Engineer: The target is a ubiquitin-like domain-containing protein from Paramecium: MSKGFSLNFKNANVMTFEQENDLFAGQSIKLKFQLEESQYDLEFKVGQDVEWAKKCVAEKIDCGRNDFDLIFDGKIMPEFFSLNDIKNLKDQSIIEIRMKK

The starting minibinder is: SNEAAVAREFGGRPFTLAEVRATTRVMAKEMLARAGVDEDSDDLSYYAAKDKLARELRPLALEFLEERGLLVEEPQ

Modelled complex:
């Protein structure tokens, strides 16, 4: 693979990178976190990572951040990914809180 | 240096943009830990510092990868 995939991709990467930096404070996204019978509605910016989201959820359910996983679309949400990098994640998406043993 | 850290971390395989964002956050967390910043201290301050450091590392990582043809597209 040469330097960049194409001229447009190379230019888009520079512009996309700057746009991503501007979007880390980004659009708001509201997410619904479900633990058994309970639901916790929390708001984030799409540039925030799953680690921050787990921190906020941990405070709501009064446990440690490492005591659970967040499950979306049947998969554990990768902790250091931006919310914007989670495929199919949208406003009002439902996320399962799955307690670890 | 930041350039040396980037060369160590990103010199071994291709990366997508999402992976670069994630990897620079891991690097930032490790750098903050070495500087004595406890992730359990002030929650907002910790996450802001991690974000700032990751954003400083990311252009170095992207430049390093682009120069070597190691930046790849996300599957759609």
């Amino acid at each position: 693979m040469s330097k960049g995939f194409s001229l447009n991709f190379k230019n888009a990467n520079v512009m996309t990178f700057e746009q991503e930096n501007d979007l880390f404070a980004g659009q708001s996204i509201k997410l619904k976190f479900q633990l058994e019978e309970s639901q916790y509605d929390l708001e984030f910016k799409v540039g925030q990572d799953v680690e921050w989201a787990k921190k906020c959820v941990a405070e709501k359910i009064d446990c440690g951040r490492n005591d659970f996983d967040l499950i979306f679309d049947g998969k554990i949400m990768p902790e250091f990914f931006s919310l914007n990098d989670i495929k199919n994640l949208k406003d009002q998406s439902i996320i399962e809180i799955r307690m670890k043993k | 240096s930041n350039e040396a850290a980037v060369a160590r971390e990103f010199g071994g395989r291709p990366f997508t943009l999402a992976e670069v964002r994630a990897t620079t956050r891991v690097m930032a967390k490790e750098m903050l830990a070495r500087a004595g910043v406890d992730e359990d201290s002030d929650d907002l301050s910790y996450y802001a510092a991690k974000d700032k450091l990751a954003r400083e590392l990311r252009p170095l990582a992207l430049e390093f990868l682009e120069e070597r043809g190691l930046l790849v597209e996300e599957p759609q």

Analyst: All structures and binding changes here are computed predictions, not measurements.

Engineer: In what direction, if any, would A18H/R58Q/E67D move predicted binding? Binder Ala18 rests on target Asp85, Arg58 hydrogen-bonds to target Asn21, and Glu67 has no steady partner.

Analyst: Sharply downward. No reliable pose emerges, and the replacements' effects can't be separated here. The start remains the baseline until a variant beats it.

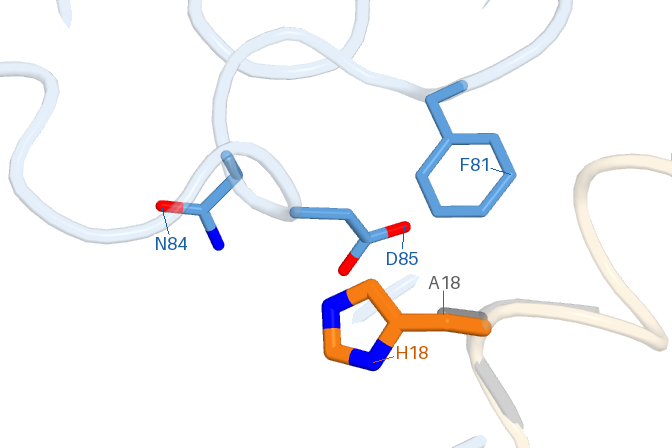
A18H near target Phe81, Asn84 and Asp85, with the old side chain gray, the new orange and target residues blue. Dashes in these pictures mark polar contacts in a single prediction; the text goes by what most predictions agree on, which may be fewer bonds.

Engineer: If the binder carried L17K/R55Y/L71Q, would predicted binding strengthen? Its Leu17 grazes target Glu20, while Arg55 and Leu71 make no lasting contact.

Analyst: No, it would weaken greatly, leaving the pose uncertain. Those sparse contacts don't explain the loss.

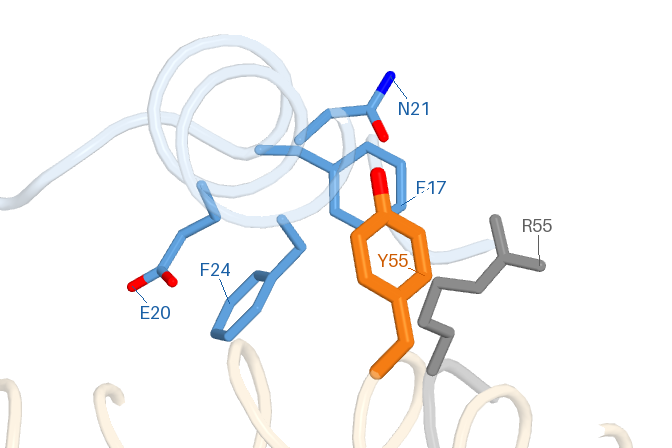
R55Y near target Phe17, Glu20, Asn21 and Phe24.

Engineer: Does Y47V/L62Y/E73S make a better binder? Its Tyr47, in helix 3, lies against target Glu51, Trp52 and Lys55 and hydrogen-bonds to Arg65. Binder Leu62 and Glu73 lack steady contacts.

Analyst: No, a worse one is predicted, with no dependable pose. Valine may be too short to cover the ring's patch, though the other replacements could contribute.

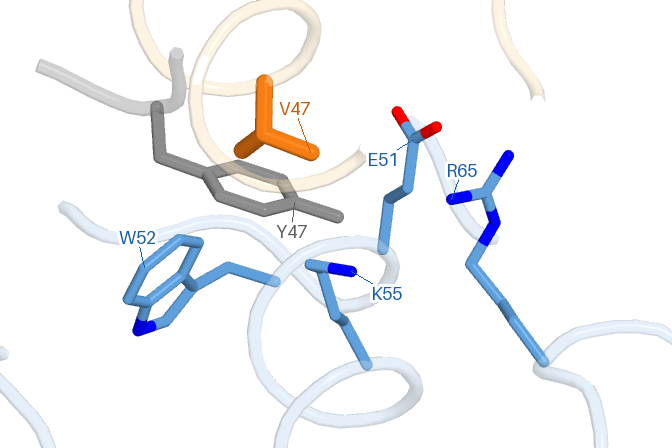
Y47V beside target Glu51, Trp52, Lys55 and Arg65.

Engineer: Does R58Q alone, replacing the helix 3 partner of target Asn21, leave binding unchanged?

Analyst: No, predicted binding falls steeply, and the pose is unresolved. Glutamine can hydrogen-bond too, so arginine's reach or charge probably matters. This replacement could account for the first variant's loss.

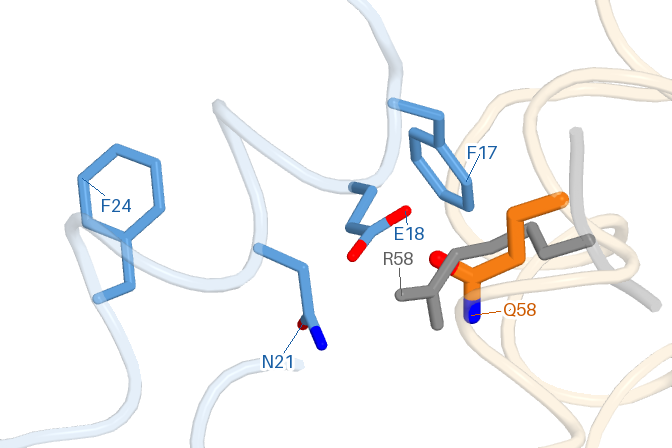
R58Q near target Phe17, Glu18 and Asn21.

Engineer: Which way, if any, would R21Y/K29V/R58D move binding? Binder Arg21 forms salt bridges with target Glu20 and Asp85, Lys29 touches target Phe80 near Arg65, and Arg58 bonds to target Asn21.

Analyst: Far downward in the prediction, without a settled pose. Removing three positive charges and adding a negative one probably suits this largely acidic site poorly.

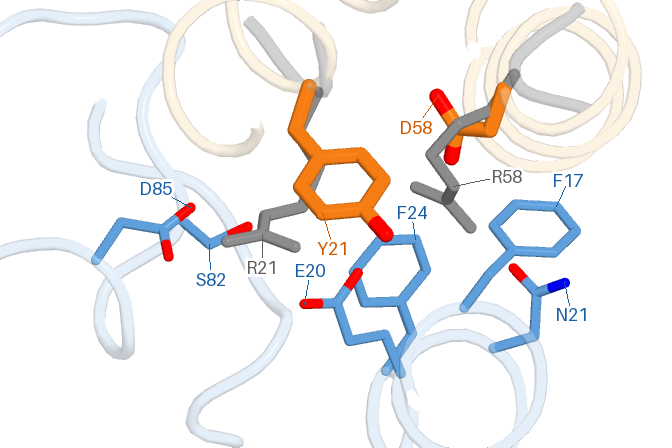
R21Y/R58D near target Glu20, Asn21 and Asp85.

Engineer: Would V26R/Y47F/L62V strengthen predicted binding? Binder Val26 touches target Phe80, Tyr47 covers the target's Trp52 patch and bonds to its Arg65, and Leu62 has no steady partner.

Analyst: Yes, greatly, and this becomes the baseline. In a shifted pose, Phe47 packs against target Glu51, Trp52, Lys55 and Arg65, suggesting the ring suffices without its hydroxyl. Arg26 still meets target Phe80, Val62 brushes target Val14, and binder Lys29 gains a salt bridge to target Glu79. No single replacement can take the credit.

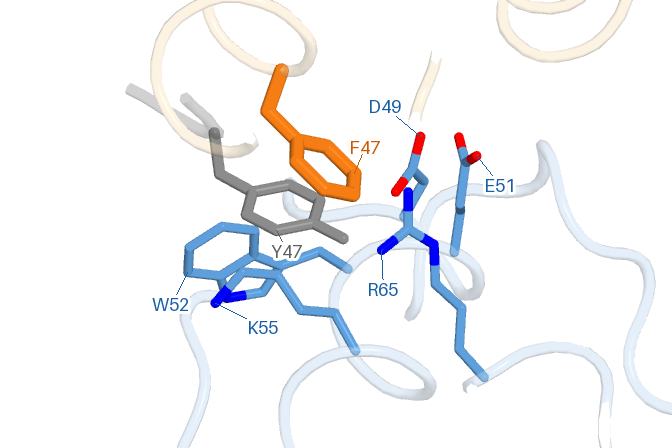
Y47F beside target Glu51, Trp52, Lys55 and Arg65.

Engineer: Does A18Q/R26V/K29R improve the binder? Along its helix 2, Ala18 meets target Asp85, Arg26 and Lys29 touch target Phe80, and Lys29 pairs with target Glu51 and Glu79.

Analyst: No, it's predicted to be much worse and can't be placed reliably. Larger side chains at 18 or 29 may crowd the interface.

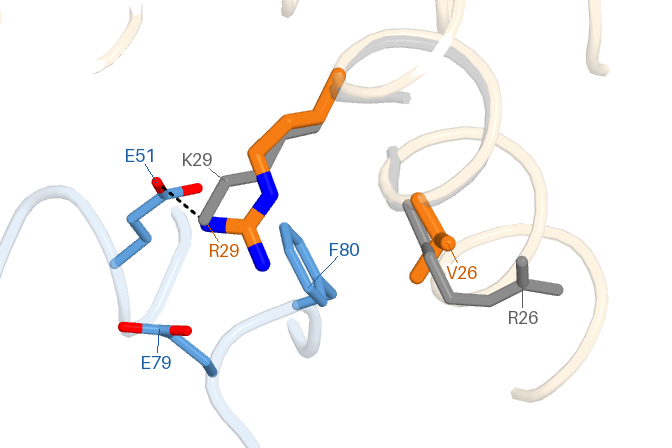
K29R/R26V near target Glu51, Glu79 and Phe80.

Engineer: Does R25L/R26I/E63D leave binding unchanged? Binder Arg25 bridges to target Asp49 and hydrogen-bonds to the target's Ser82 and the backbones of Gly47 and Phe80. Binder Arg26 touches that phenylalanine, and Glu63 has no regular contact.

Analyst: No, predicted binding drops heavily, with no trustworthy pose. Leucine can't supply Arg25's polar network, a likely cause that this variant doesn't isolate.

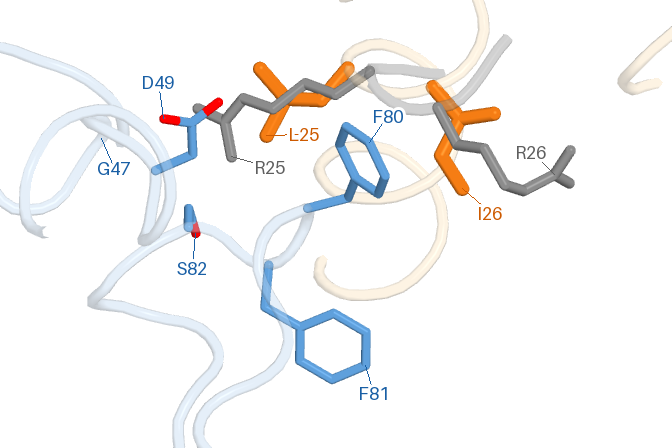
R25L/R26I near target Gly47, Asp49, Phe80 and Ser82.

Engineer: In what direction would R26V alone, against target Phe80, move binding?

Analyst: In neither, as the prediction stays about level. Valine still touches Phe80, although binder Lys29 loses its bridges to target Glu51 and Glu79. Those look dispensable, and the earlier gain probably owes more to Y47F, L62V or both. The baseline keeps Arg26.

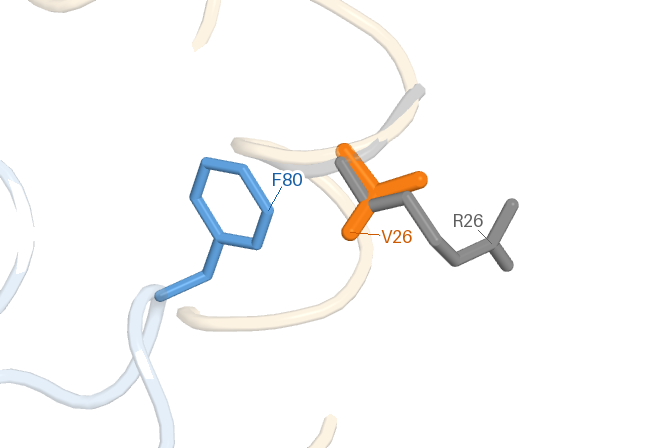
R26V beside target Phe80.

Engineer: With E39R/V62M/L71F, would predicted binding get stronger? Binder Glu39, in a loop, bridges to target Arg65 and bonds to Asn66, but sits near the target's like-charged Glu51. Val62 grazes target Val14, and binder Leu71 has no steady contact.

Analyst: No, it would stay about the same. The pose shifts, with Arg39 making a backbone hydrogen bond to target Arg65, Met62 meeting target Asn13, and binder Phe71 unengaged. Gains and losses may cancel.

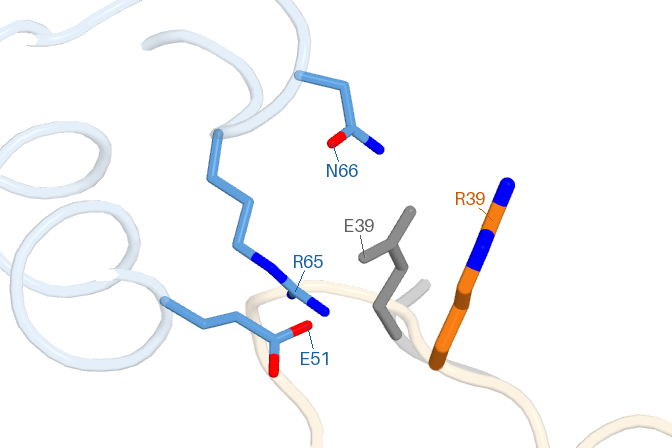
E39R near target Glu51, Arg65 and Asn66.

Engineer: Does A22L/E39Y/F47K make a better binder? Its Ala22 nestles against target Phe80 and Phe81, Glu39 engages target Arg65 and Asn66, and Phe47 covers the target's Trp52 patch.

Analyst: No, a far worse one is predicted, without a credible pose. Leucine may overfill alanine's space, while lysine trades a ring for positive charge beside target Lys55 and Arg65.

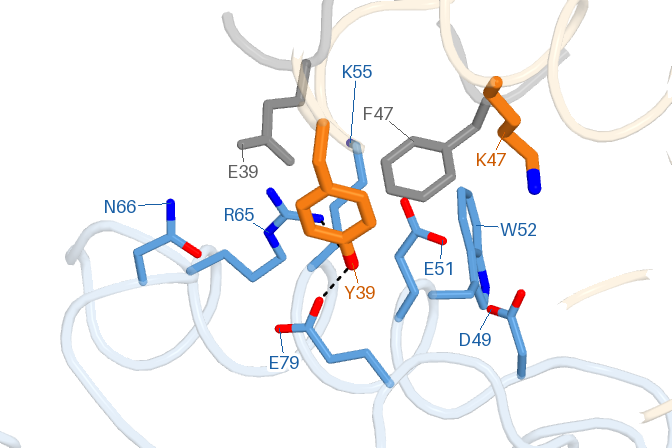
F47K/E39Y near target Trp52, Lys55, Arg65 and Asn66.

Engineer: Does D43G leave binding unchanged? This binder loop aspartate touches target Lys55, bridges to Arg65 and lies near Glu59.

Analyst: Yes, essentially unchanged in the prediction. Glycine holds no contact, but the pose shifts and binder Leu44 meets target Trp52, perhaps compensating. The baseline keeps Asp43.

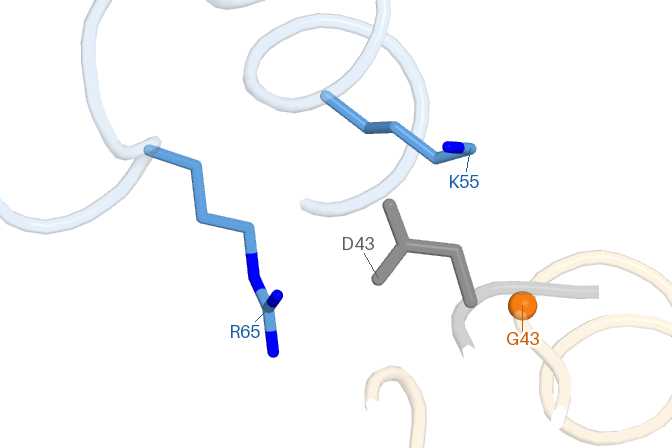
D43G near target Lys55 and Arg65.

Engineer: Where would R26K/K50Q/L60F move binding? Binder Arg26 touches target Phe80, Lys50 bridges to target Asp49 and Glu51, and Leu60 skims target Lys10.

Analyst: Steeply downward, by prediction. Lys26 keeps its contact, Phe60 has none, and Gln50 only brushes target Asp49 and Phe80. As the pose shifts, binder Arg25 loses hydrogen bonds to target Phe80 and Ser82, and Lys29 its bridge to target Glu79. Losing Lys50's charge beside the acidic pair is a plausible cause.

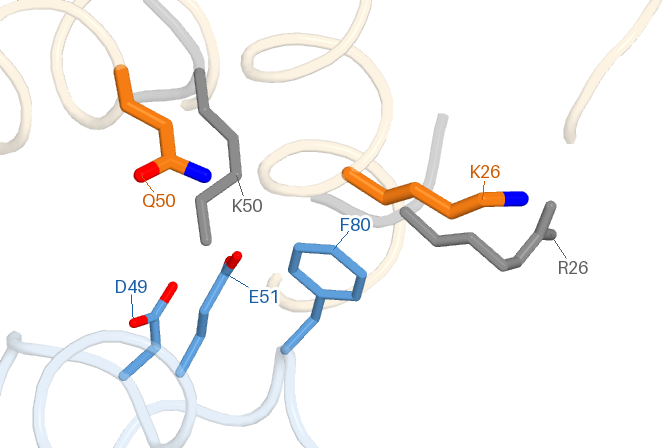
K50Q/R26K near target Asp49, Glu51 and Phe80.

Engineer: If the binder carried E39V, giving up the glutamate that engages target Arg65 and Asn66 near Glu51, would predicted binding strengthen?

Analyst: Yes, it would, making this the baseline. Binder Val39, Asp40 and Ser41 form backbone hydrogen bonds to target Arg65, and Asp40 also bonds to target Asn66. Relieving repulsion from Glu51 may help, but arginine also removed that charge, alongside other replacements, without a gain. Compact valine may let the loop settle better.

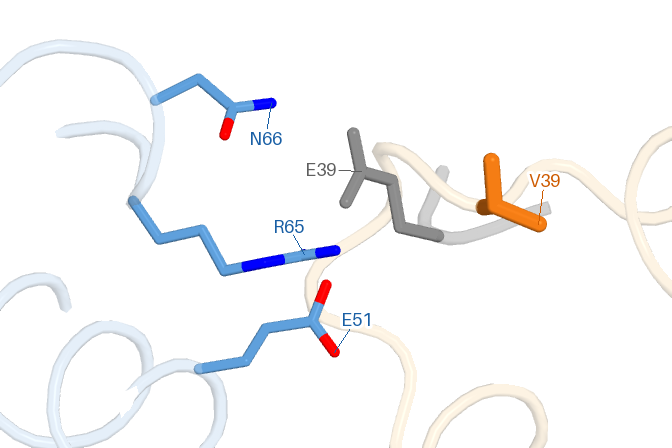
E39V near target Glu51, Arg65 and Asn66.

Engineer: Does D40E, lengthening the loop residue bonded to target Arg65 and Asn66, improve the binder?

Analyst: No, it's predicted to be about the same, so Asp40 stays. Glutamate keeps both bonds, which probably explains the tolerance. Binder Arg58 gains a salt bridge to target Glu18 without evident benefit.

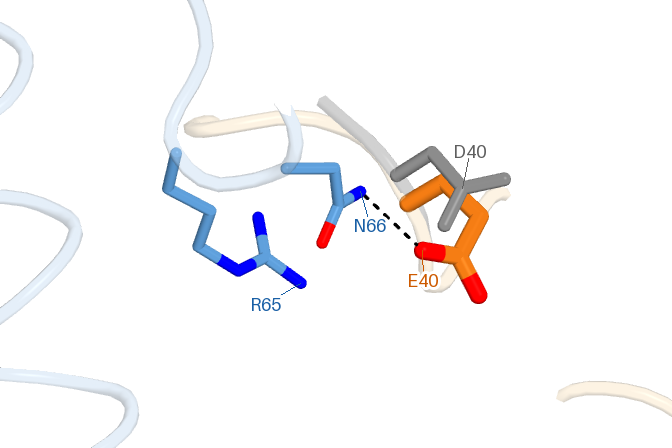
D40E beside target Arg65 and Asn66.

Engineer: Does A18E, where the binder's helix 2 rests on target Asp85, leave binding unchanged?

Analyst: No, predicted binding goes far down. The pose shifts, Glu18 meets target Phe81 instead, and binder Asp40 loses its bond to target Asn66. Repulsion from Asp85 is plausible, but so is crowding, since histidine and glutamine here also appear in much poorer variants.

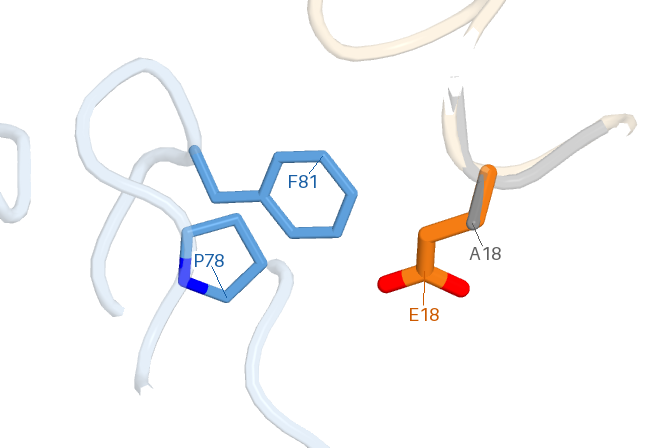
A18E near target Pro78 and Phe81.

Engineer: In what direction, if any, would R55N move binding? Binder Arg55, in helix 3, has no steady target partner.

Analyst: Predicted binding stays roughly put. Asparagine finds no partner either, suggesting this position contributes little directly.

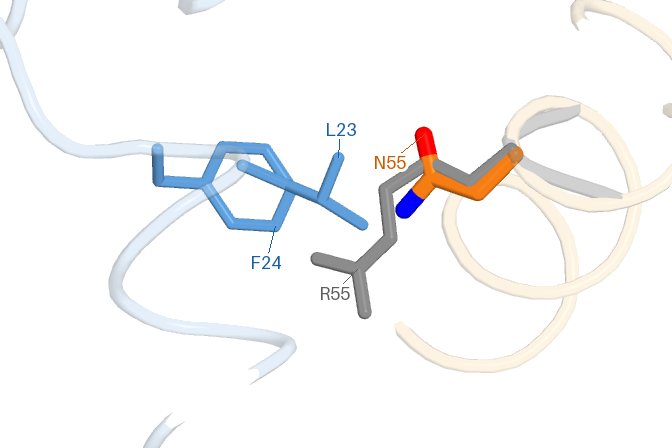
R55N near target Leu23 and Phe24.

Engineer: Which design ranks highest overall?

Analyst: The baseline carrying V26R/E39V/Y47F/L62V, predicted to bind far better than the start: SNEAAVAREFGGRPFTLAEVRATTRRMAKEMLARAGVDVDSDDLSYFAAKDKLARELRPLAVEFLEERGLLVEEPQ

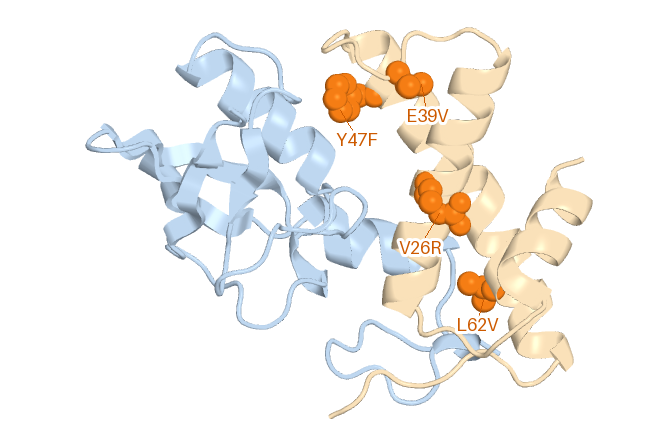
The final complex, with the target pale blue, the binder pale orange and side chains that differ from the start as orange spheres.

Engineer: What does this target want from a binder?

Analyst: The predictions favor positive side chains facing its acidic and polar residues: Arg21 at target Asp85, Arg25 at target Asp49 and nearby backbone, Lys50 at target Asp49 and Glu51, and Arg58 near target Asn21. Of these, only Arg58 is tested alone, and it lacks a steady contact in the final pose.

They also favor small alanines at binder positions 18 and 22, phenylalanine at 47 against target Trp52, and valine at 39, with the loop's backbone engaging target Arg65. Binder positions 26, 40, 43 and 55 each tolerate the single replacement tried.

Avoid glutamate at 18 and glutamine at 58. On the less certain evidence of combined replacements, also avoid bulk at 18 or 22, losing the ring at 47, and removing the positive charge at 21, 25 or 50.